Side-chain substitutions in a nanobody against a Zygosaccharomyces Alba-like domain

The site on this Zygosaccharomyces DNA/RNA-binding protein, an Alba-like domain-containing protein, posed a mixed chemical problem. Leucines, prolines and a tryptophan offered nonpolar surface, but lay among arginines and polar groups that are costly to bury without partners. All structures and binding outcomes described here were computed, and none came from an assay.

Target sequence: MSTVEYRNNETGLQLSNYSECLKFIQEHVVPDMLTGSIPNHEMSYRKVTKNDSIRRMIDRLQSESTPTICVFSYGPHIQKMLSILEIYTKTMYKENKSVKLHQWNKLNWFVNKVESCNELIHTRRRVPILVVIIERDDDQQTSKVQLESKGFTRQS

Starting nanobody sequence: QVQLQESGGGLVQAGGSLRLSCAASGTFSSIDIMGWYRQAPGKEREFVATILGLRITNYADSVKGRFTISRDNAKNTVYLQMNSLKPEDTAVYYCAVSASGAENPDYFEDYWGQGTQVTVSS

The predicted pose of the binder on its target:
């Protein structure tokens, strides 16, 4: 039996349930990492799974009207997320050389406890959570100070 | 099975520099997370730096601007360049890798090195 923890608390999640894990990240992990730094009405959220279409996700990212986009994923879904972000960034810059995108990232973790066939032994494994904040246009001053204080690293 | 071997630790005066290396045996993917952690005597192990892929880096606040993590996939090696060292940086430094599991890719496996001592004298 495996159990998933976040900040040393059991979550009731199963890692194979992508929608529930991503919902938890959006509702609990992202708010913990940001702690009110960016008002909800100024930020859009984009969950990524390994099954998502890159083209469709790029279209969604390009159509976002908010100044800030929070893109996130966990575990094996992160590879698709990285591909989407790389292509999105290149596409936006190719279409408009004067566009300014600021990208901030931070890792977090689920801890997955796995019971062995010996009930006296529990294995703990970390599962990465990647959160990327994309800021469009010139709201850099507020986000830079707050994101750096929350441990985010500027990527671009 | 991944094996990790740290090198590059030692004794250095405050203000000096060291470069830690972690050579890994085995195959890594672009989404494997490589990193450095440290443990000073009487303290819990703490995060220092991680790198995902070649460019997604994160640092502890205490080392930002002084330490740089980098990765050479051709050599299966991660590096920690440590500049402007302080006595507070004295610790055993551990290399770690979190890699997607072969049998169940929803789970990552953690691998740890044996550690290398860094001592910064005033």
């Amino acid at each position: 039996m495996s159990t998933v923890e976040y900040r040393n608390n059991e979550t009731g999640l199963q890692l194979s349930n992508y929608s529930e894990c991503l919902k938890f990240i959006q509702e609990h992990v992202v708010p913990d990492m940001l702690t009110g730094s960016i008002p909800n009405h100024e930020m859009s959220y984009r969950k990524v799974t390994k099954n998502d279409s890159i083209r469709r996700m790029i279209d969604r990212l390009q159509s976002e009207s908010t100044p800030t986009i929070c893109v996130f994923s966990y575990g094996p879904h992160i590879q698709k997320m990285l591909s989407i972000l790389e292509i999105y960034t290149k596409t936006m810059y190719k279409e408009n050389k004067s566009v300014k995108l600021h990208q901030w990232n931070k890792l977090n973790w689920f801890v997955n406890k796995v019971e062995s066939c010996n009930e006296l032994i529990h294995t703990r494994r970390r599962v990465p959570i990647l959160v990327v904040i994309i800021e469009r246009d010139d709201d850099q001053q507020t986000s830079k100070v707050q994101l750096e204080s929350k441990g985010f690293t500027r990527q671009s | 099975q991944v094996q990790l071997q740290e090198s590059g630790g030692g004794l250095v005066q405050a203000g000096g520099s060291l470069r830690l290396s972690c050579a890994a045996s085995g195959t890594f993917s672009s989404i494997d997370i490589m990193g450095w952690y440290r443990q000073a005597p009487g303290k819990e192990r703490e995060f220092v730096a991680t790198i995902l892929g070649l460019r997604i880096t994160n640092y502890a606040d205490s080392v930002k601007g002084r330490f740089t993590i980098s990765r050479d996939n051709a050599k299966n090696t991660v590096y920690l360049q440590m500049n402007s060292l302080k006595p507070e940086d004295t610790a055993v430094y551990y290399c770690a890798v979190s890699a997607s599991g072969a049998e169940n890719p929803d789970y990552f496996e953690d691998y740890w090195g044996q550690g290398t001592q860094v001592t910064v004298s005033s």

Residues were numbered sequentially along each chain, not by an antibody scheme. In the starting model, binder Ile33 in CDR1 packed against target Leu107, Trp109 and Pro128, while CDR2 covered target Leu82 and Leu130. CDR3 placed Phe108 on target Gly75, Pro76 and Pro128, and paired Glu109 and Asp110 with target Arg125 and Arg126. Each candidate carried substitutions in the nanobody and was compared with the current lead, initially this design.

The first candidate combined L52I in CDR2 with D110Y in CDR3. If both were made, binding would probably be severely compromised. Binder Leu52 had packed on target Leu82 and Leu130, and binder Asp110 had formed a salt bridge with target Arg126. The candidate could not be placed reliably, so the effects of altered branching and lost charge remained unresolved.

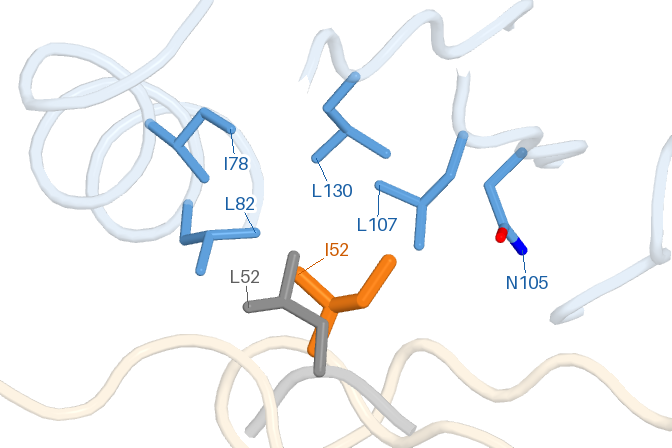
L52I near target Leu82, Leu107 and Leu130, with the old side chain gray, the new one orange and target residues blue. The close-ups each come from a single predicted structure, whose polar contacts are dashed; only those that persist from model to model count as bonds in the text.

A candidate with S100P and F108L, both in CDR3, was compared with the current lead, and its predicted binding was judged far worse. No dependable pose emerged. Binder Ser100 had made no persistent contact, whereas the Phe108 ring had rested on target Gly75, Pro76 and Pro128. Leucine may have covered that surface poorly, although proline could also have altered the loop.

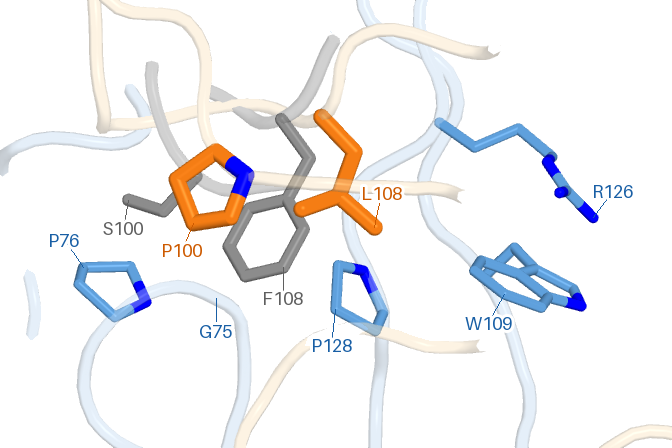
F108L and S100P with target Gly75, Pro76 and Pro128.

In the computational screen, I33M in CDR1 with R55N and N58Q in CDR2 was predicted to weaken binding. Binder Met33 lacked the isoleucine's contact with target Leu107, and position 55 still only grazed target Gln155. The longer Gln58 traded hydrogen bonds with target Asn105 and Thr153 for one to the Leu107 backbone. The nanobody also shifted, and its Tyr107 left target Leu15 and Asn112, suggesting costs well beyond the substituted positions.

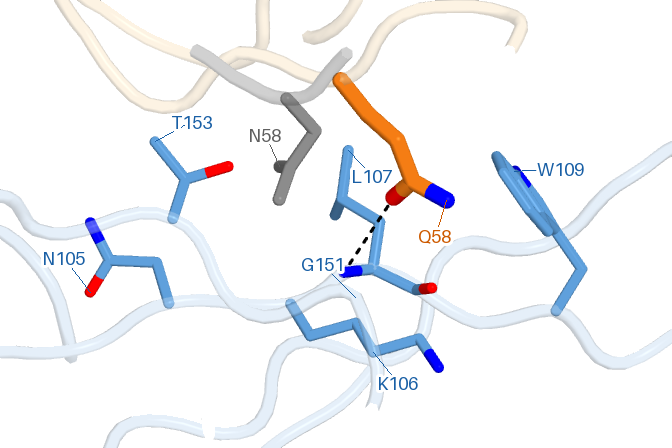
N58Q with target Asn105, Leu107 and Thr153.

Next to the current lead, the candidate carrying I33L, T57N and F108R was expected to bind far less well. Its placement was uncertain. Binder Ile33 and Phe108 had both packed on target Pro128, and Thr57 in CDR2 had made a backbone hydrogen bond to target Thr153. Putting a charged arginine on a nonpolar patch near target Arg126 was a plausible liability, though it was not tested alone.

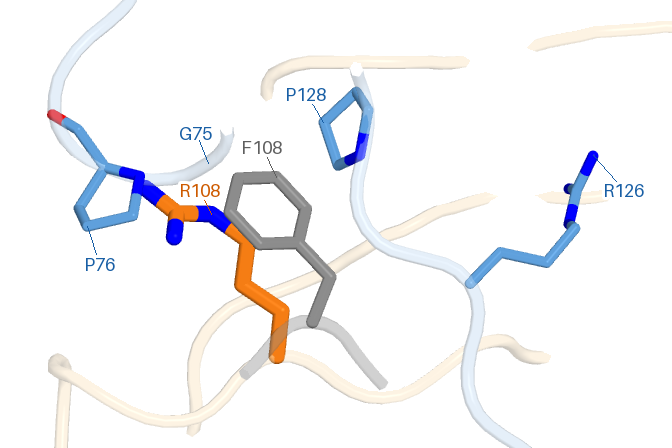
F108R laid onto the earlier design's pose, with target Gly75, Pro76, Arg126 and Pro128.

On the next prediction, T50A in CDR2 with S100P would make binding much stronger, and this candidate became the current lead. Binder position 50 skimmed target Leu107 before and after, and Pro100 made no lasting contact. Nearby, binder Asn58 gained packing and a backbone hydrogen bond at target Leu107, while some CDR2 packing on target Leu82 and Leu130 was lost. A smaller residue at 50 and a stiffer CDR3 may have helped indirectly. The result also cast suspicion on F108L in the earlier pairing with S100P.

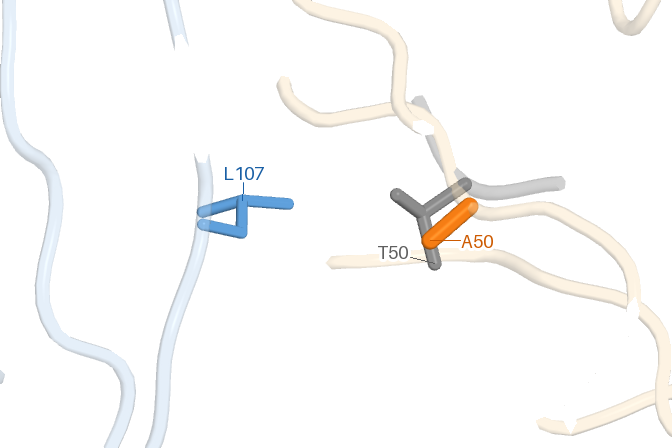
T50A beside target Leu107.

If Y107L and D110R were made in CDR3 of this lead, binding would probably be greatly impaired. Binder Leu107 kept the tyrosine's contact with target Asn112 but not with Leu15. Binder Arg110 replaced the salt bridge to target Arg126 with two positive charges close together, a likely source of repulsion.

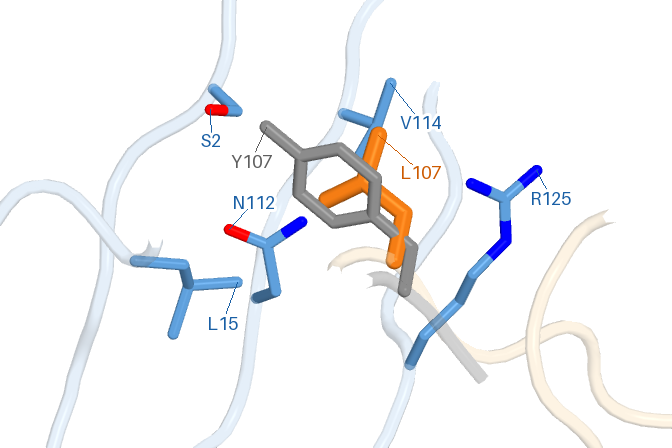
Y107L with target Leu15, Asn112 and Arg125.

The candidate bearing A50T, F108L and D110Y was assessed against the current lead, and its predicted binding was judged much poorer. It reversed the recent change at binder position 50, removed the ring lying on target Gly75 and Pro128, and gave up the charge facing target Arg126. With no trustworthy pose, these effects could not be separated.

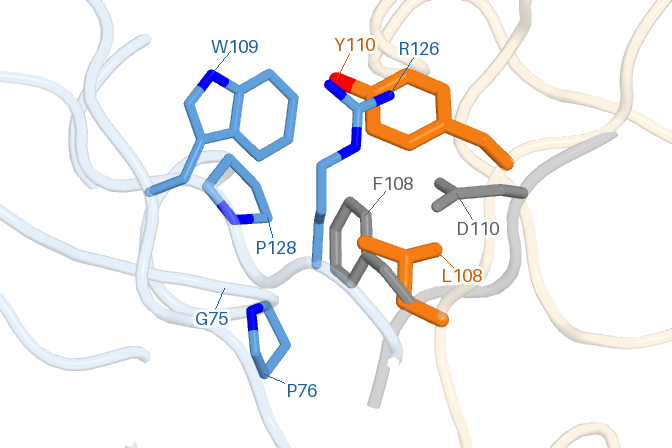
F108L and D110Y laid onto the earlier design's pose, with target Gly75, Arg126 and Pro128.

In the screen, F28Y in CDR1 with A50T and N58D was predicted to weaken binding. Binder position 28 stayed clear of the target, and Thr50 only brushed target Leu107. Binder Asn58 had hydrogen-bonded to the backbone of target Asn105, Leu107 and Gly151, but Asp58 retained only marginal contacts. Either the lost amide donor or the restored threonine could have unsettled this region.

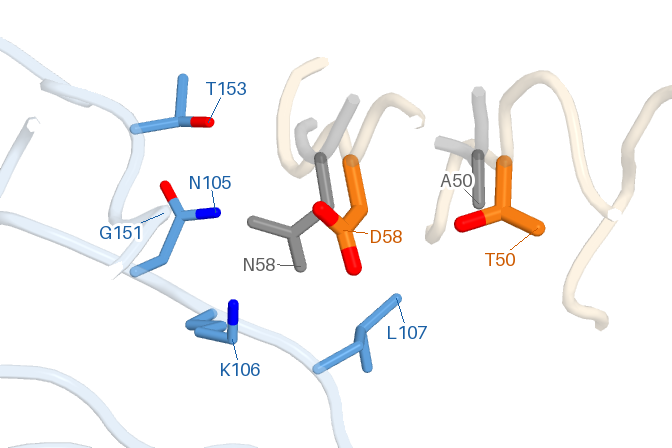
N58D and A50T with target Asn105, Lys106, Leu107 and Gly151.

Beside the current lead, the Y107Q and F108W candidate was expected to bind about equally well, and it was not carried forward. Binder Gln107 gave up the contacts with target Leu15 and Asn112, while Trp108 preserved packing on target Gly75 and Pro128. Binder Ser98 gained a hydrogen bond to the target Arg126 backbone. A larger ring thus seemed acceptable at 108, and the tyrosine replaceable, although gains may have masked losses.

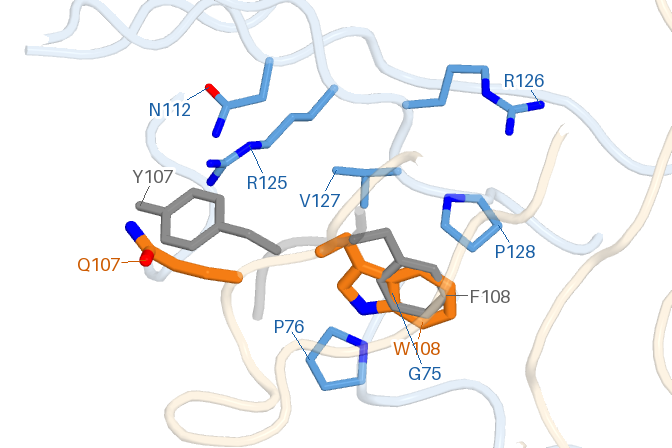
F108W and Y107Q with target Gly75, Asn112 and Pro128.

By the next prediction, I56V in CDR2 with F108L would make binding much weaker. The complex could not be modelled with confidence. Valine shortened a binder side chain that had packed on target Asn105 and Leu130. Leucine at 108 had now accompanied large predicted losses with different partners, which implicated it without isolating it.

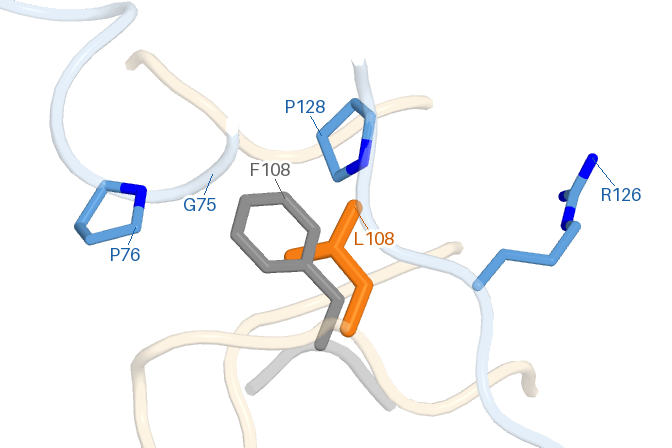
F108L with target Gly75, Pro76 and Pro128.

If S30P in CDR1 and F108M were introduced, binding would probably suffer badly. Binder Pro30 lost the serine's hydrogen bond to target Gln79, and Met108 reached target Pro128 but no longer Gly75. A flexible chain appeared to be a poor replacement for a flat ring, though the CDR1 change may have contributed.

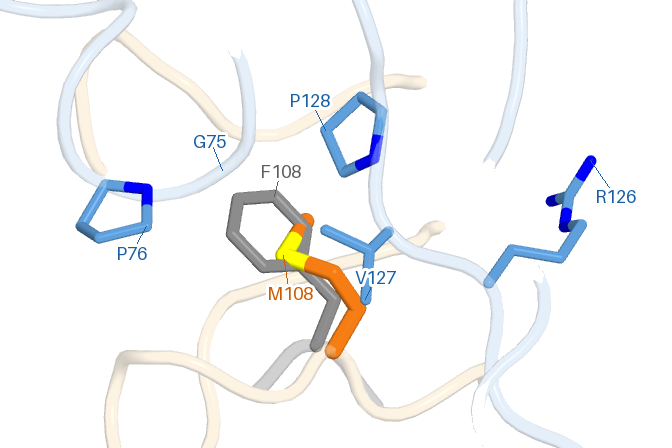
F108M with target Gly75, Pro76 and Pro128.

A candidate combining L52I, N58D and D110Y was set against the current lead. Its predicted binding was judged better, and it became the new lead. Binder Ile52 packed on target Leu82, Leu107 and Leu130, where leucine's contacts had become marginal. Binder Asp58 kept contacts with target Lys106 and the Leu107 backbone and hydrogen-bonded to Thr153, while binder Arg55 and Thr57 gained backbone hydrogen bonds. Binder Tyr110 exchanged the salt bridge for packing on target Arg126 and Pro128 and a backbone hydrogen bond with Arg126. All three substitutions had appeared in poorer candidates, but never alongside Ala50, so their effects probably depended on context.

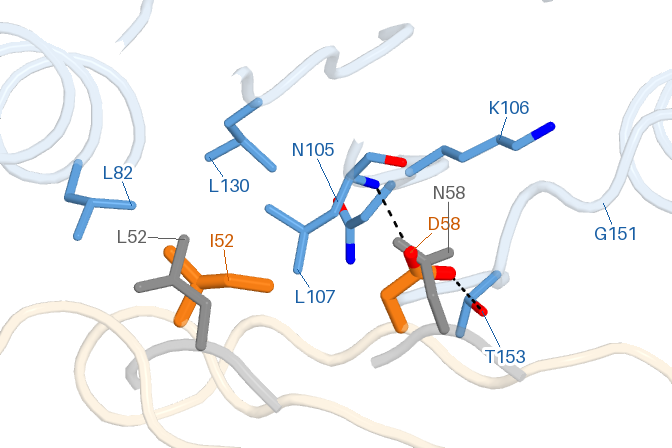
N58D and L52I with target Leu82, Lys106, Leu107, Leu130 and Thr153.

In the screen, S30A, I52F and T57Y together were predicted to weaken binding sharply. Binder Ala30 could not hydrogen-bond to target Gln79 as serine had, and Phe52 reached target Ile78 but lost Leu130. Binder Tyr57 packed on target Thr153 in place of backbone hydrogen bonds to Asn105 and Gln155. The pose moved and binder Asp58 lost contacts, suggesting that the added bulk displaced CDR2.

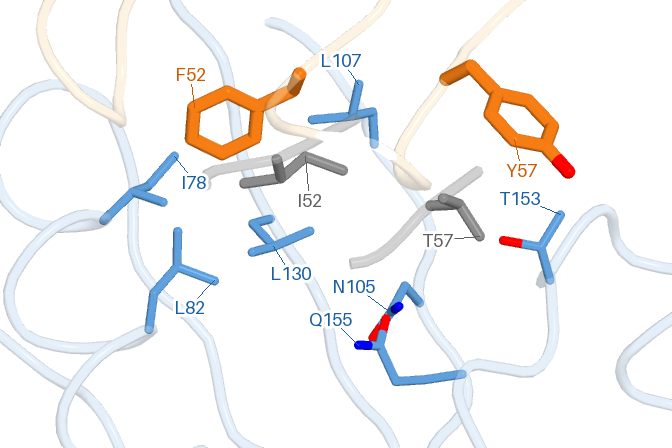
I52F and T57Y with target Ile78, Leu130, Thr153 and Gln155.

Relative to the current lead, the I56N and S98R candidate was expected to bind far worse. No reliable arrangement was found. Binder Ile56 had packed on target Asn105, and Ser98 in CDR3 had lain just within reach of target Pro128. A polar amide near the target's leucines and a bulky cation near its arginines were both possible causes.

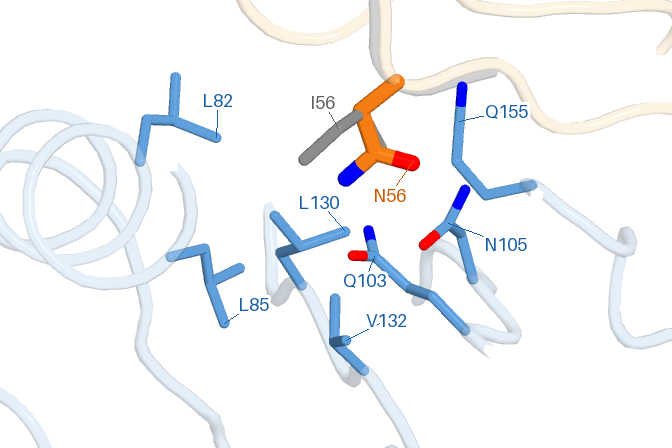
I56N laid onto the earlier design's pose, with target Leu82, Asn105 and Leu130.

On the following prediction, F28Y with Y110D would make binding stronger, and this candidate became the current lead. Binder Tyr28 made no stable contact. Asp110 surrendered the tyrosine's packing on target Pro128 but restored the salt bridge with Arg126, and binder Ser98 gained contact with target Trp109. The recovered charge pair was the likelier explanation, although an indirect effect of Tyr28 was not excluded.

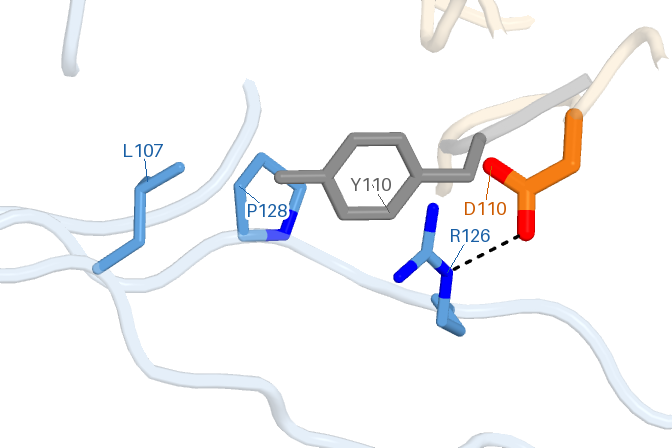
Y110D with target Leu107, Arg126 and Pro128.

If S30L and I31T in CDR1 were made along with D106E in CDR3, binding would probably be compromised. Binder Leu30 stayed out of contact, Thr31 gained packing on target Gln79, and the longer Glu106 reached the target Ser16 backbone. However, binder Thr57 lost its hydrogen bond to target Gln155, and Asp110 its packing on target Arg126. The peripheral gains apparently failed to offset these losses.

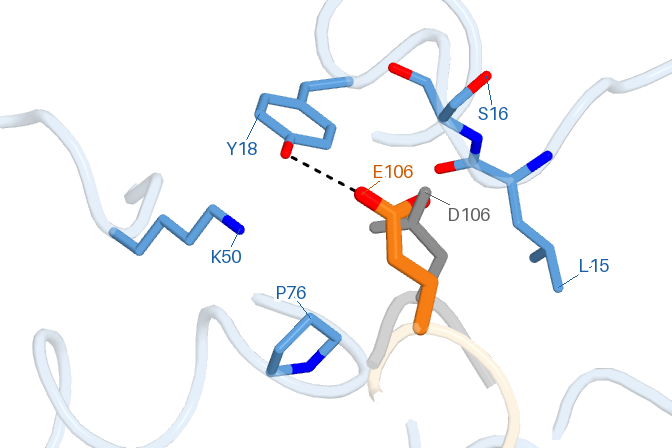
D106E with target Leu15, Ser16 and Tyr18.

The best design overall was therefore the lead produced by F28Y and Y110D. It differed from the start by F28Y, T50A, L52I, N58D and S100P, had a confidently modelled interface, and was predicted to bind far better.

Final nanobody sequence: QVQLQESGGGLVQAGGSLRLSCAASGTYSSIDIMGWYRQAPGKEREFVAAIIGLRITDYADSVKGRFTISRDNAKNTVYLQMNSLKPEDTAVYYCAVSAPGAENPDYFEDYWGQGTQVTVSS

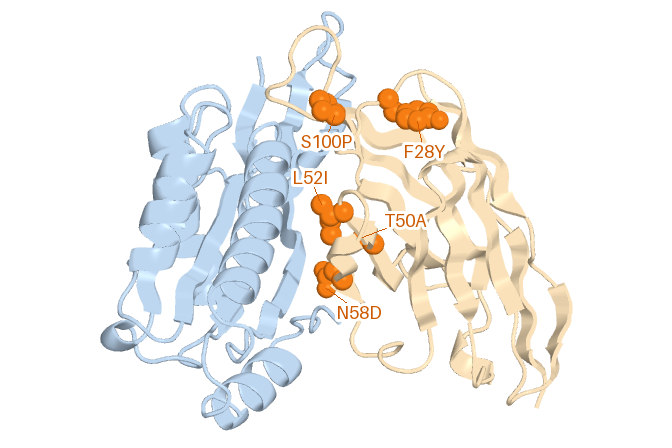
The final complex, with the target pale blue, the binder pale orange and side chains that differ from the start as orange spheres.

Taken together, the predictions favored an aromatic ring at binder position 108 over target Gly75 and Pro128, and acidic residues at 109 and 110 facing target Arg125 and Arg126, with framework Tyr37 also hydrogen-bonding to Arg126. They favored isoleucines at binder positions 33, 52 and 56 against the nonpolar surface around target Leu82, Leu107, Pro128 and Leu130. The best models held binder Thr57 and Asp58 close enough to hydrogen-bond with target Asn105, Leu107, Thr153 and Gln155, supported by the pairing of Ala50 and Pro100. Although substitutions were only tested in combination, the predictions argued against nonaromatic residues at 108, positive charge near target Arg126, bulky rings at 52 and 57, and shorter or polar side chains at 56.